The surface of the SCP2 sterol-binding domain-containing protein from Rubrobacter taiwanensis that the binder covered was rich in methionine. Several of these flexible, greasy side chains came from helices. Beside them ran an exposed strand edge, where backbone groups were free to pair and two basic side chains stood close by. A binder here had both oily and charged features to satisfy.

The target's sequence was: MKTDNVSRYKPGTGGSVSRYGSAAEYFDHISRNLDPERARGIKGTYLFDISGAGKWTADFRDGEVTIEEGETKEPECTIMAGEEDWLRLVSGELDPMSATMSGKLRMKGDMSKAMQLQKIL

The binder was a nanobody, a single antibody domain whose third loop, CDR3, often does much of the gripping. Its starting sequence was: EVKLVESGGGLVQPGGSLRLSCAASGSGVSLYKMGWYRQTPGKQRDLVADITDGGTAKYGDSVKGRFTISRDNTKNTVYLQMNSLKPEDTAVYYCYGIDEDHEFYWGQGTQVTVSS

Binder residues are numbered straight along this chain, not by an antibody scheme. Both the structures and the rankings below are a prediction model's opinion of the interface; nothing was measured in a laboratory.

In the starting model, CDR3 lay along the target's strand edge. The backbones of the binder's H102 and F104 hydrogen-bonded with those of the target's G109 and M107. F104 also covered M107, K108, G109, D110, M111 and A114, while E103 formed a salt bridge with R106. Y96 and I98 rested on M111. From the framework, Y37, R45, Y94 and W106 reached the helical methionines. Each variant below altered the running best, and replaced it only if it ranked better.

The first variant combined I98→Q + H102→K + E103→W, all in CDR3. It ranked better than the starting design and became the running best. Q98 exchanged I98's contact with M111 for a side-chain hydrogen bond to the backbone of G109. K102 kept the backbone pairing with G109. W103 gave up the salt bridge with R106 but covered M80, R106, M107 and K108. The broad aromatic surface of tryptophan probably suited this patch, though the three replacements were not separated.

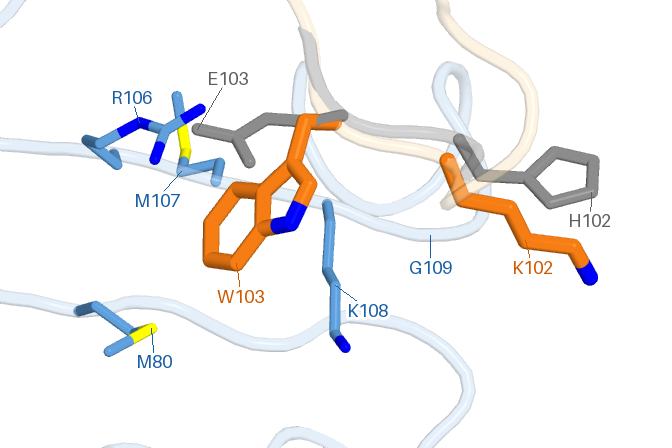
Close-up of E103→W and H102→K with the target's M80, R106, M107, K108 and G109; the old side chains are gray, the new ones orange and the target's residues blue. Throughout, dashed lines are the polar contacts of just the one model drawn; the description keeps to bonds found in a majority of the models.

Next came V29→I in CDR1, with W103→F + F104→H in CDR3. This variant ranked far worse, and the running best stayed. V29 had made no steady contact with the target, whereas W103 and F104 had both covered the strand. The model did not settle on a reliable placement for the variant, so its new contacts cannot be read. One possible reason is the loss of aromatic surface at 103 and of greasy character at 104.

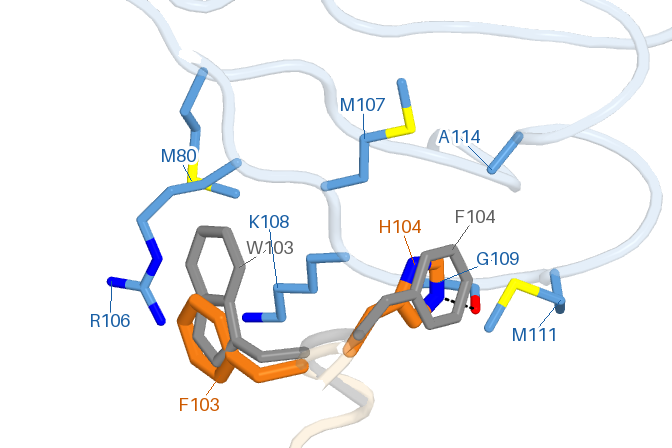
Close-up of F104→H and W103→F with the target's M80, R106, M107, K108, G109, M111 and A114.

Another CDR3 variant carried Y96→Q + D101→E + W103→F. It ranked worse, so it was set aside. Q96 still touched M111, and E101, like D101 before it, only grazed K108. F103 kept M80, R106 and K108 but lost M107. The smaller ring may have covered the strand less fully, but the trial does not isolate that change.

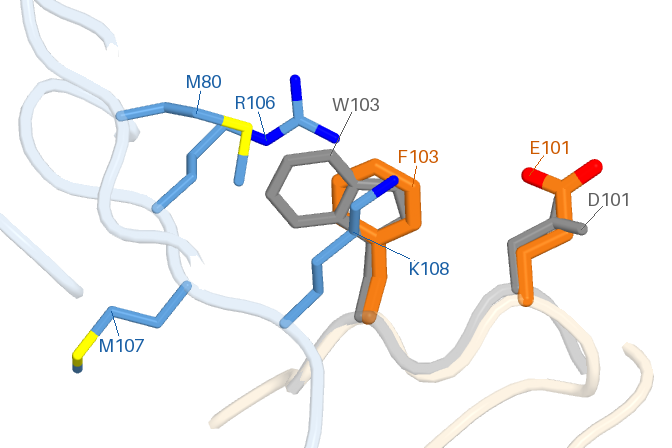
Close-up of W103→F and D101→E with the target's M80, R106, M107 and K108.

D101→H + W103→R + Y105→D were then tried together in CDR3. The result was far worse, and the running best was unchanged. Before the replacements, W103 lay over the strand, while D101 and Y105 made only marginal contact with K108 and R106. No dependable arrangement was predicted afterwards. R103 would have put positive charge near the target's R106 and K108, a plausible source of repulsion.

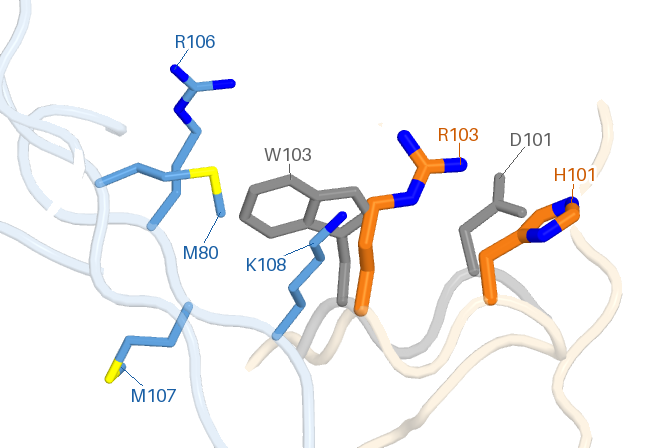
Close-up of W103→R and D101→H with the target's M80, R106, M107 and K108.

With Y96→N + F104→Y + Y105→S, the variant ranked worse and was not kept. N96 had only a marginal touch on M111, and S105 had no steady contact. Y104 preserved the backbone pairing with M107 and added a side-chain hydrogen bond to the backbone of G109, yet its packing shrank to M111. W106 shifted from M115 to M107. The added polar bond perhaps did not repay the lost packing.

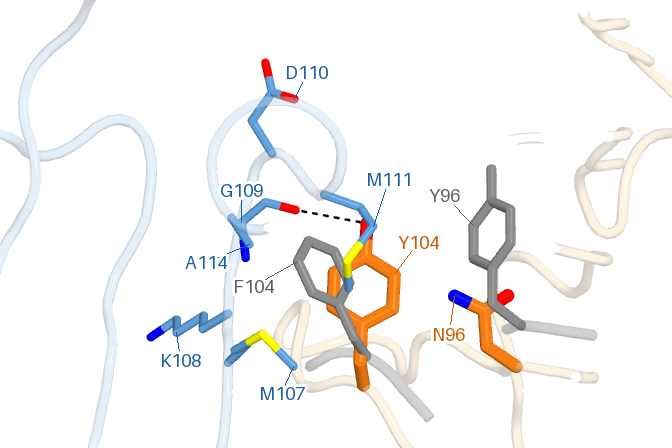
Close-up of F104→Y and Y96→N with the target's M107, K108, G109, D110, M111 and A114.

Y96→W + F104→Y + Y105→L gave a far worse ranking, leaving the running best in place. W96 still rested on M111. Y104 kept its backbone pairing, packed on M107, K108, G109 and M111, and made side-chain hydrogen bonds to the backbones of G109 and M111. L105 had no steady contact. In the framework, L47 gained contact with M111 and M115, while Y37 lost M111 and W106 lost M115. These contacts do not explain so large a drop.

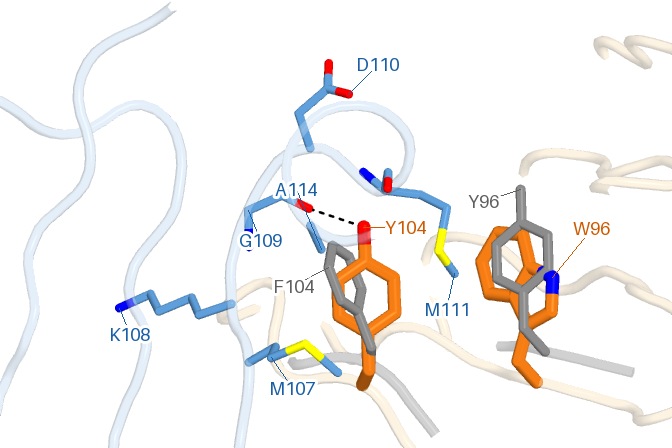
Close-up of F104→Y and Y96→W with the target's M107, K108, G109, D110, M111 and A114.

Q98→T + K102→E + F104→G changed three contacting residues in CDR3. The variant ranked far worse and was dropped. Q98 had bonded to G109's backbone, K102 had paired with and packed against G109, and F104 had spread over the strand and M111. The replacements left no trustworthy pose in the model. Glycine has no side chain to fill F104's place, which may have contributed.

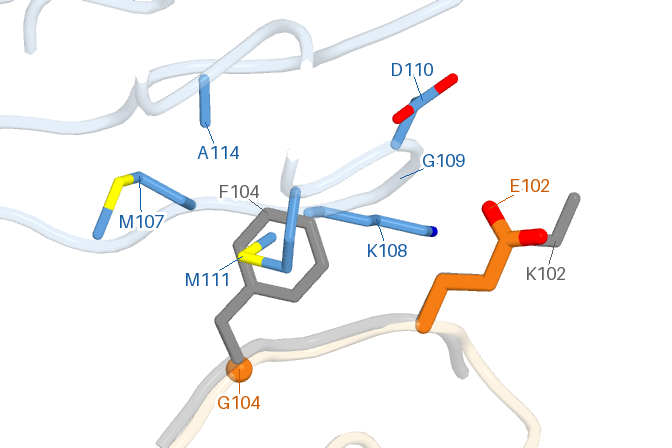
Close-up of F104→G and K102→E with the target's M107, K108, G109, D110, M111 and A114.

Glycine was also placed at 104 in Y96→H + K102→R + F104→G. This combination, too, ranked far worse, and the running best remained. Y96's contact with M111 and the contacts of K102 and F104 could no longer be assigned with confidence. Losing the large phenylalanine side chain again offers a reasonable explanation, but not a proven one, since Y96 and K102 changed as well.

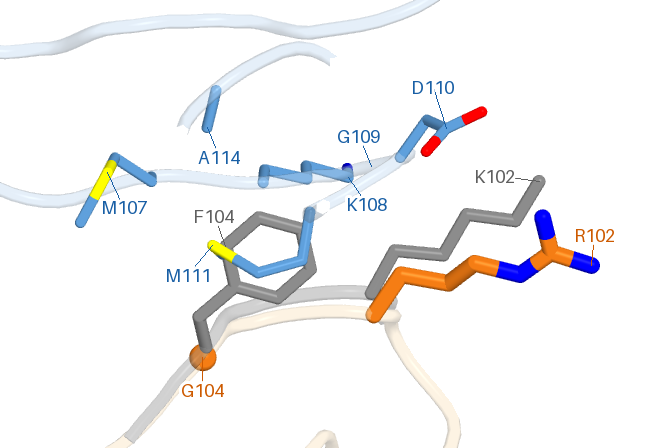
Close-up of F104→G and K102→R with the target's M107, K108, G109, D110, M111 and A114.

The variant Y96→M + W103→V + F104→L exchanged three aromatic residues for aliphatic ones. It ranked far worse and was not carried forward. The original side chains had covered M111, the strand residues and the neighboring helix; the model offered no secure position for their successors. Greasy character alone was apparently not enough, perhaps because aromatic surface was lost at all three positions.

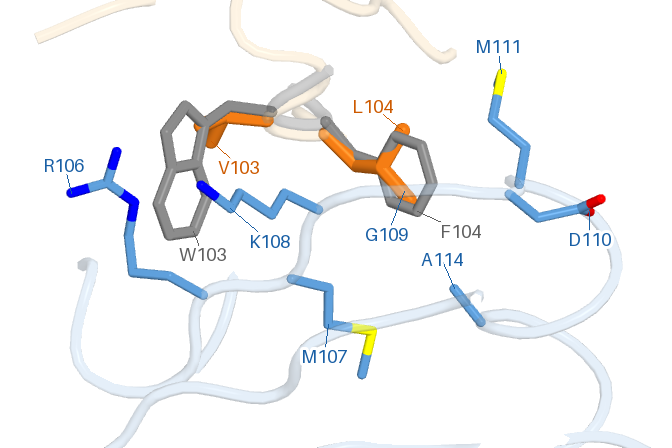
Close-up of F104→L and W103→V with the target's R106, M107, K108, G109, D110, M111 and A114.

Q98→V + K102→N + W103→F followed, again within CDR3. The ranking was far worse, so the running best stood. Q98's side-chain bond to G109's backbone, K102's contacts with G109 and W103's cover over M80, R106, M107 and K108 all became unreadable in an uncertain model. Valine's side chain cannot make the hydrogen bond that Q98 made, a likely but unisolated cost.

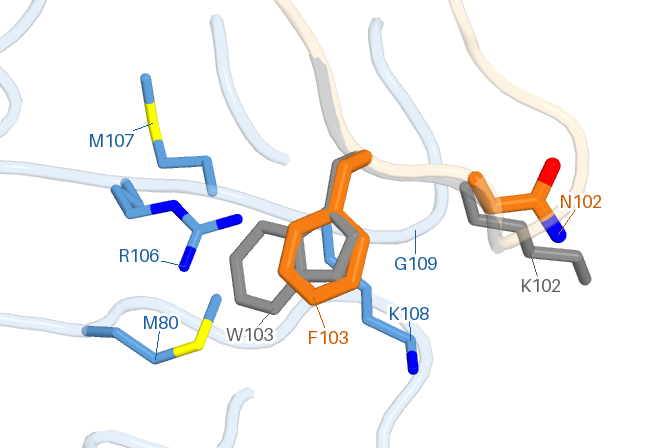
Close-up of W103→F and K102→N with the target's M80, R106, M107, K108 and G109.

K102→L + W103→N + F104→Y altered three neighbors that lay along the target's strand edge. This variant ranked far worse and left the running best as it was. K102 and F104 had supplied backbone pairing, and W103 broad packing, but the predicted complex lost its definition. Small, polar asparagine could hardly match tryptophan's aromatic cover, which may be part of the reason.

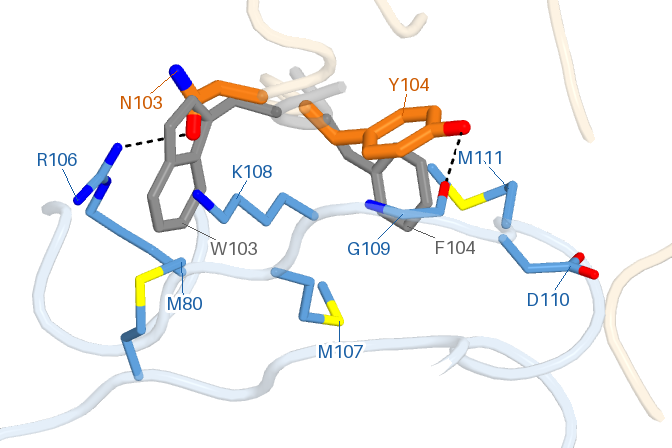
Close-up of F104→Y and W103→N with the target's M80, R106, M107, K108, G109, D110 and M111.

Y32→V in CDR1 was joined by D101→E + F104→D in CDR3. The variant ranked far better and became the new running best. Neither Y32 nor V32 made steady contact, and E101 grazed K108 just as D101 had. D104 surrendered F104's wide packing but kept the backbone pairing with M107. Its side chain formed a salt bridge with R106 and a hydrogen bond to M107's backbone, while its own backbone also bonded to R106. R45 gained a hydrogen bond to T100, and W106 gained contact with M107. Acid meeting base at R106 is the clearest likely reason, though the replacements came together.

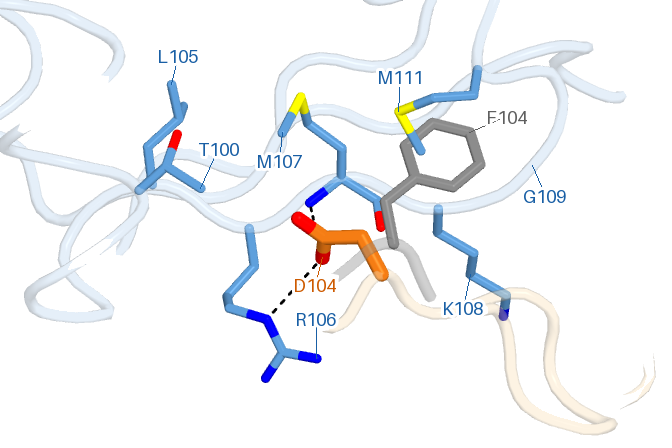
Close-up of F104→D with the target's T100, L105, R106, M107, K108, G109 and M111.

On this new background, Y96→K + Q98→Y + K102→Q were introduced. The result was far worse, and the running best held. Y96 had rested on M111, Q98 had bonded to G109's backbone, and K102 had paired with G109 through its backbone. None of these contacts could be confidently placed afterwards. Lysine at 96 put a charge where an aromatic ring had met greasy M111, a possible mismatch.

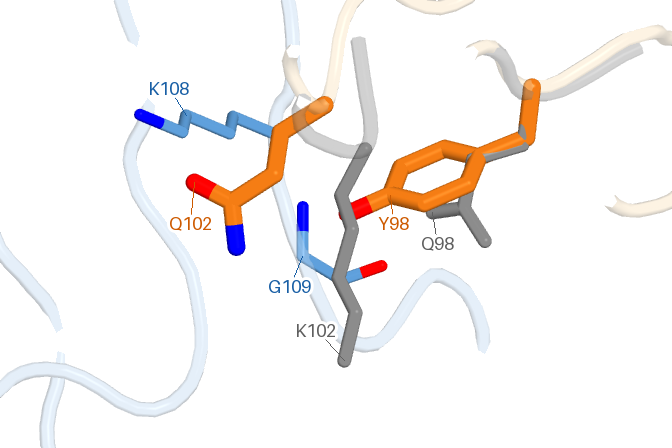
Close-up of K102→Q and Q98→Y with the target's K108 and G109, the variant laid onto the earlier design's pose.

W103→I + D104→E + Y105→L came next. The variant ranked far worse and was discarded. D104 had held R106 and M107, W103 had covered the strand, and Y105 had only brushed R106. No firm pose emerged. Glutamate retains aspartate's charge but is longer, so charge alone did not rescue this combination; the loss of W103's aromatic surface may also have mattered.

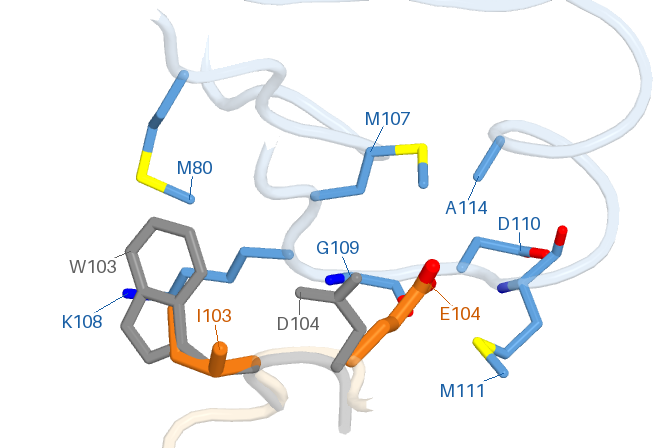
Close-up of D104→E and W103→I with the target's M80, M107, K108, G109, D110, M111 and A114.

S30→R + L31→F in CDR1 accompanied D104→S in CDR3. This variant ranked worse, and the running best was retained. Positions 30 and 31 made no steady contact before or after. S104 kept the backbone pairing and side-chain hydrogen bond to M107 and touched M111, but lost the contacts with R106. Y37 and Y96 both lost M111, and R45 lost its bond to T100. Serine's lack of charge probably explains the missing salt bridge.

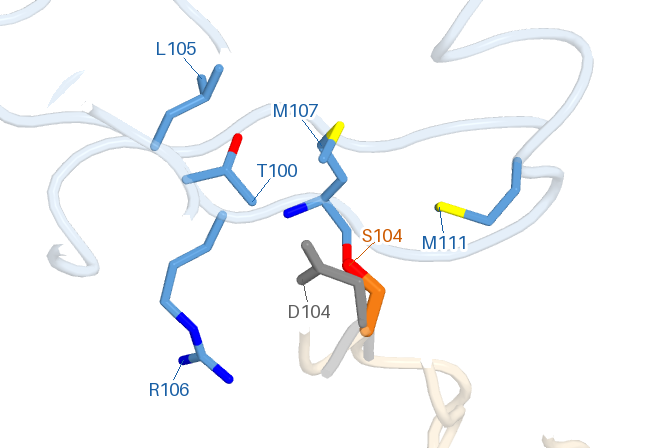
Close-up of D104→S with the target's T100, L105, R106, M107 and M111.

Serine at 104 appeared again in S30→R + K102→D + D104→S. The variant ranked worse and was not adopted. D102 maintained the backbone pairing with G109, and R30 remained without steady contact. S104 again bonded to M107 and touched M111 without holding R106. Q44 gained K119 and Q108 gained M101, but R45 lost its bond to T100 and W106 lost M101. The uncharged serine once more offers a plausible reason.

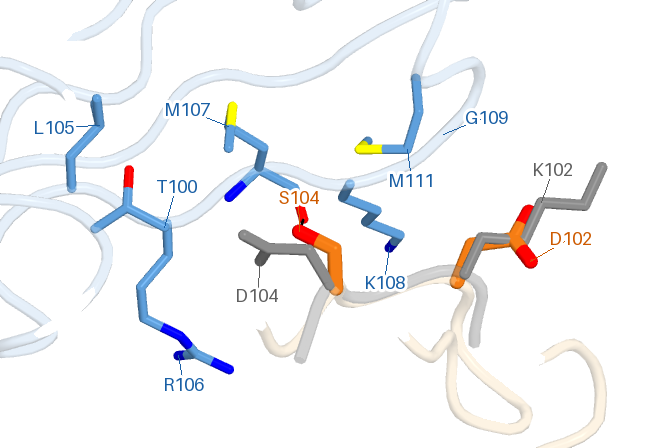
Close-up of D104→S and K102→D with the target's T100, L105, R106, M107, K108, G109 and M111.

Y96→V + E101→D + D104→P changed three more CDR3 positions. It ranked far worse, leaving the running best untouched. Y96 had touched M111, E101 had grazed K108, and D104 had linked to R106 and M107. The model gave no reliable replacement for those contacts. Proline has neither aspartate's charge nor its backbone N–H, so it may have disrupted the strand-edge bonding.

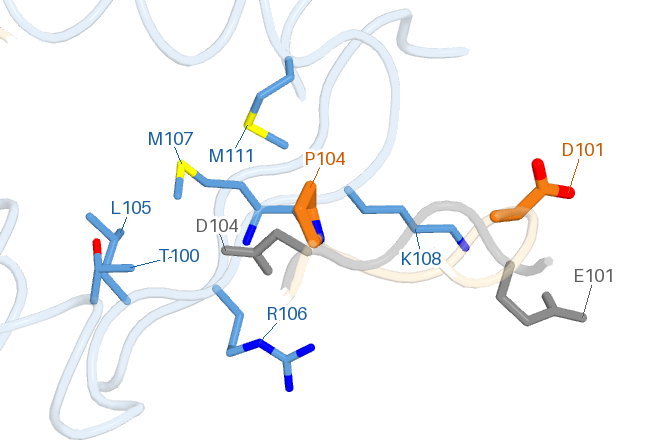
Close-up of D104→P and E101→D with the target's T100, L105, R106, M107, K108 and M111, the variant laid onto the earlier design's pose.

Y96→M + K102→E + D104→L also ranked worse, and the running best was kept. M96 reached both M111 and M115. E102 held its backbone pairing and packed on K108 and G109. L104 kept the backbone pairing with M107 and packed on M107 and M111, but lost the salt bridge and hydrogen bonds D104 had made with R106 and M107's backbone. R45 lost M97 and T100. Extra greasy contact may not have offset the missing charge interaction.

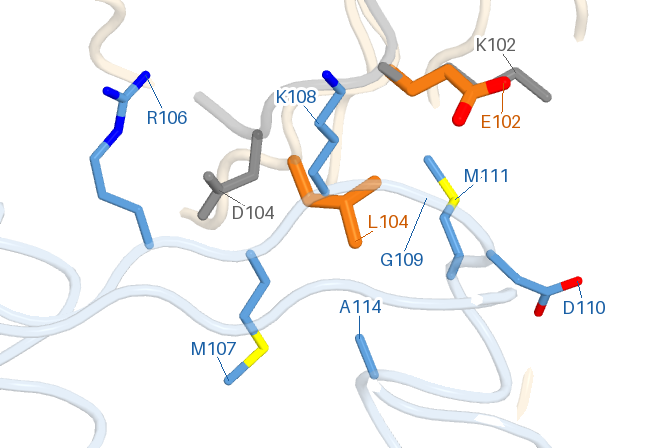
Close-up of D104→L and K102→E with the target's R106, M107, K108, G109, D110, M111 and A114.

The overall best was therefore the variant that brought in Y32→V + D101→E + F104→D, built on I98→Q + H102→K + E103→W. It ranked far better than the starting design, with a confidently predicted interface. Its sequence was: EVKLVESGGGLVQPGGSLRLSCAASGSGVSLVKMGWYRQTPGKQRDLVADITDGGTAKYGDSVKGRFTISRDNTKNTVYLQMNSLKPEDTAVYYCYGQDEEKWDYWGQGTQVTVSS

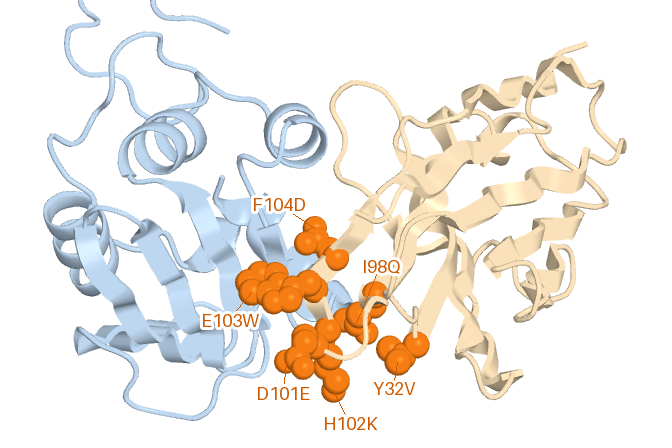
The whole final complex, with the target pale blue, the binder pale orange and the side chains that differ from the start shown as orange spheres.

The predictions favored a binder that paired its CDR3 backbone with the target's strand edge at M107 and G109, then matched the side chains around it. At 104, aspartate looked best: it could reach R106 and M107 together. Serine and leucine lost the salt bridge in lower-ranked variants, and glutamate did not succeed in the one combination that carried it. Phenylalanine had worked there earlier through packing, but tyrosine, histidine, glycine and leucine brought no gain in its place.

At 103, the predictions favored tryptophan's broad aromatic surface over M80, R106, M107 and K108. Phenylalanine, arginine, valine, asparagine and isoleucine never improved the ranking, though always alongside other replacements. At 98, glutamine's side-chain bond to G109's backbone was worth keeping; threonine, valine and tyrosine all appeared in variants without a dependable pose. Lysine was the favored choice at 102, but its role is less certain, because aspartate and glutamate could preserve the backbone pairing too.

Tyrosine at 96 was a sound default against M111, since none of its replacements helped, even those that kept the contact. Around it, Y37, R45, Y94 and W106 supplied framework support to the helices. Positions 30, 31 and 32 made no steady contact, so any influence they had remains unclear. For this target, the predictions advise keeping the strand pairing, the aromatic cover at 103 and the acid facing R106, and avoiding added positive charge beside R106 and K108 or the trade of D104's polar bonds for grease alone.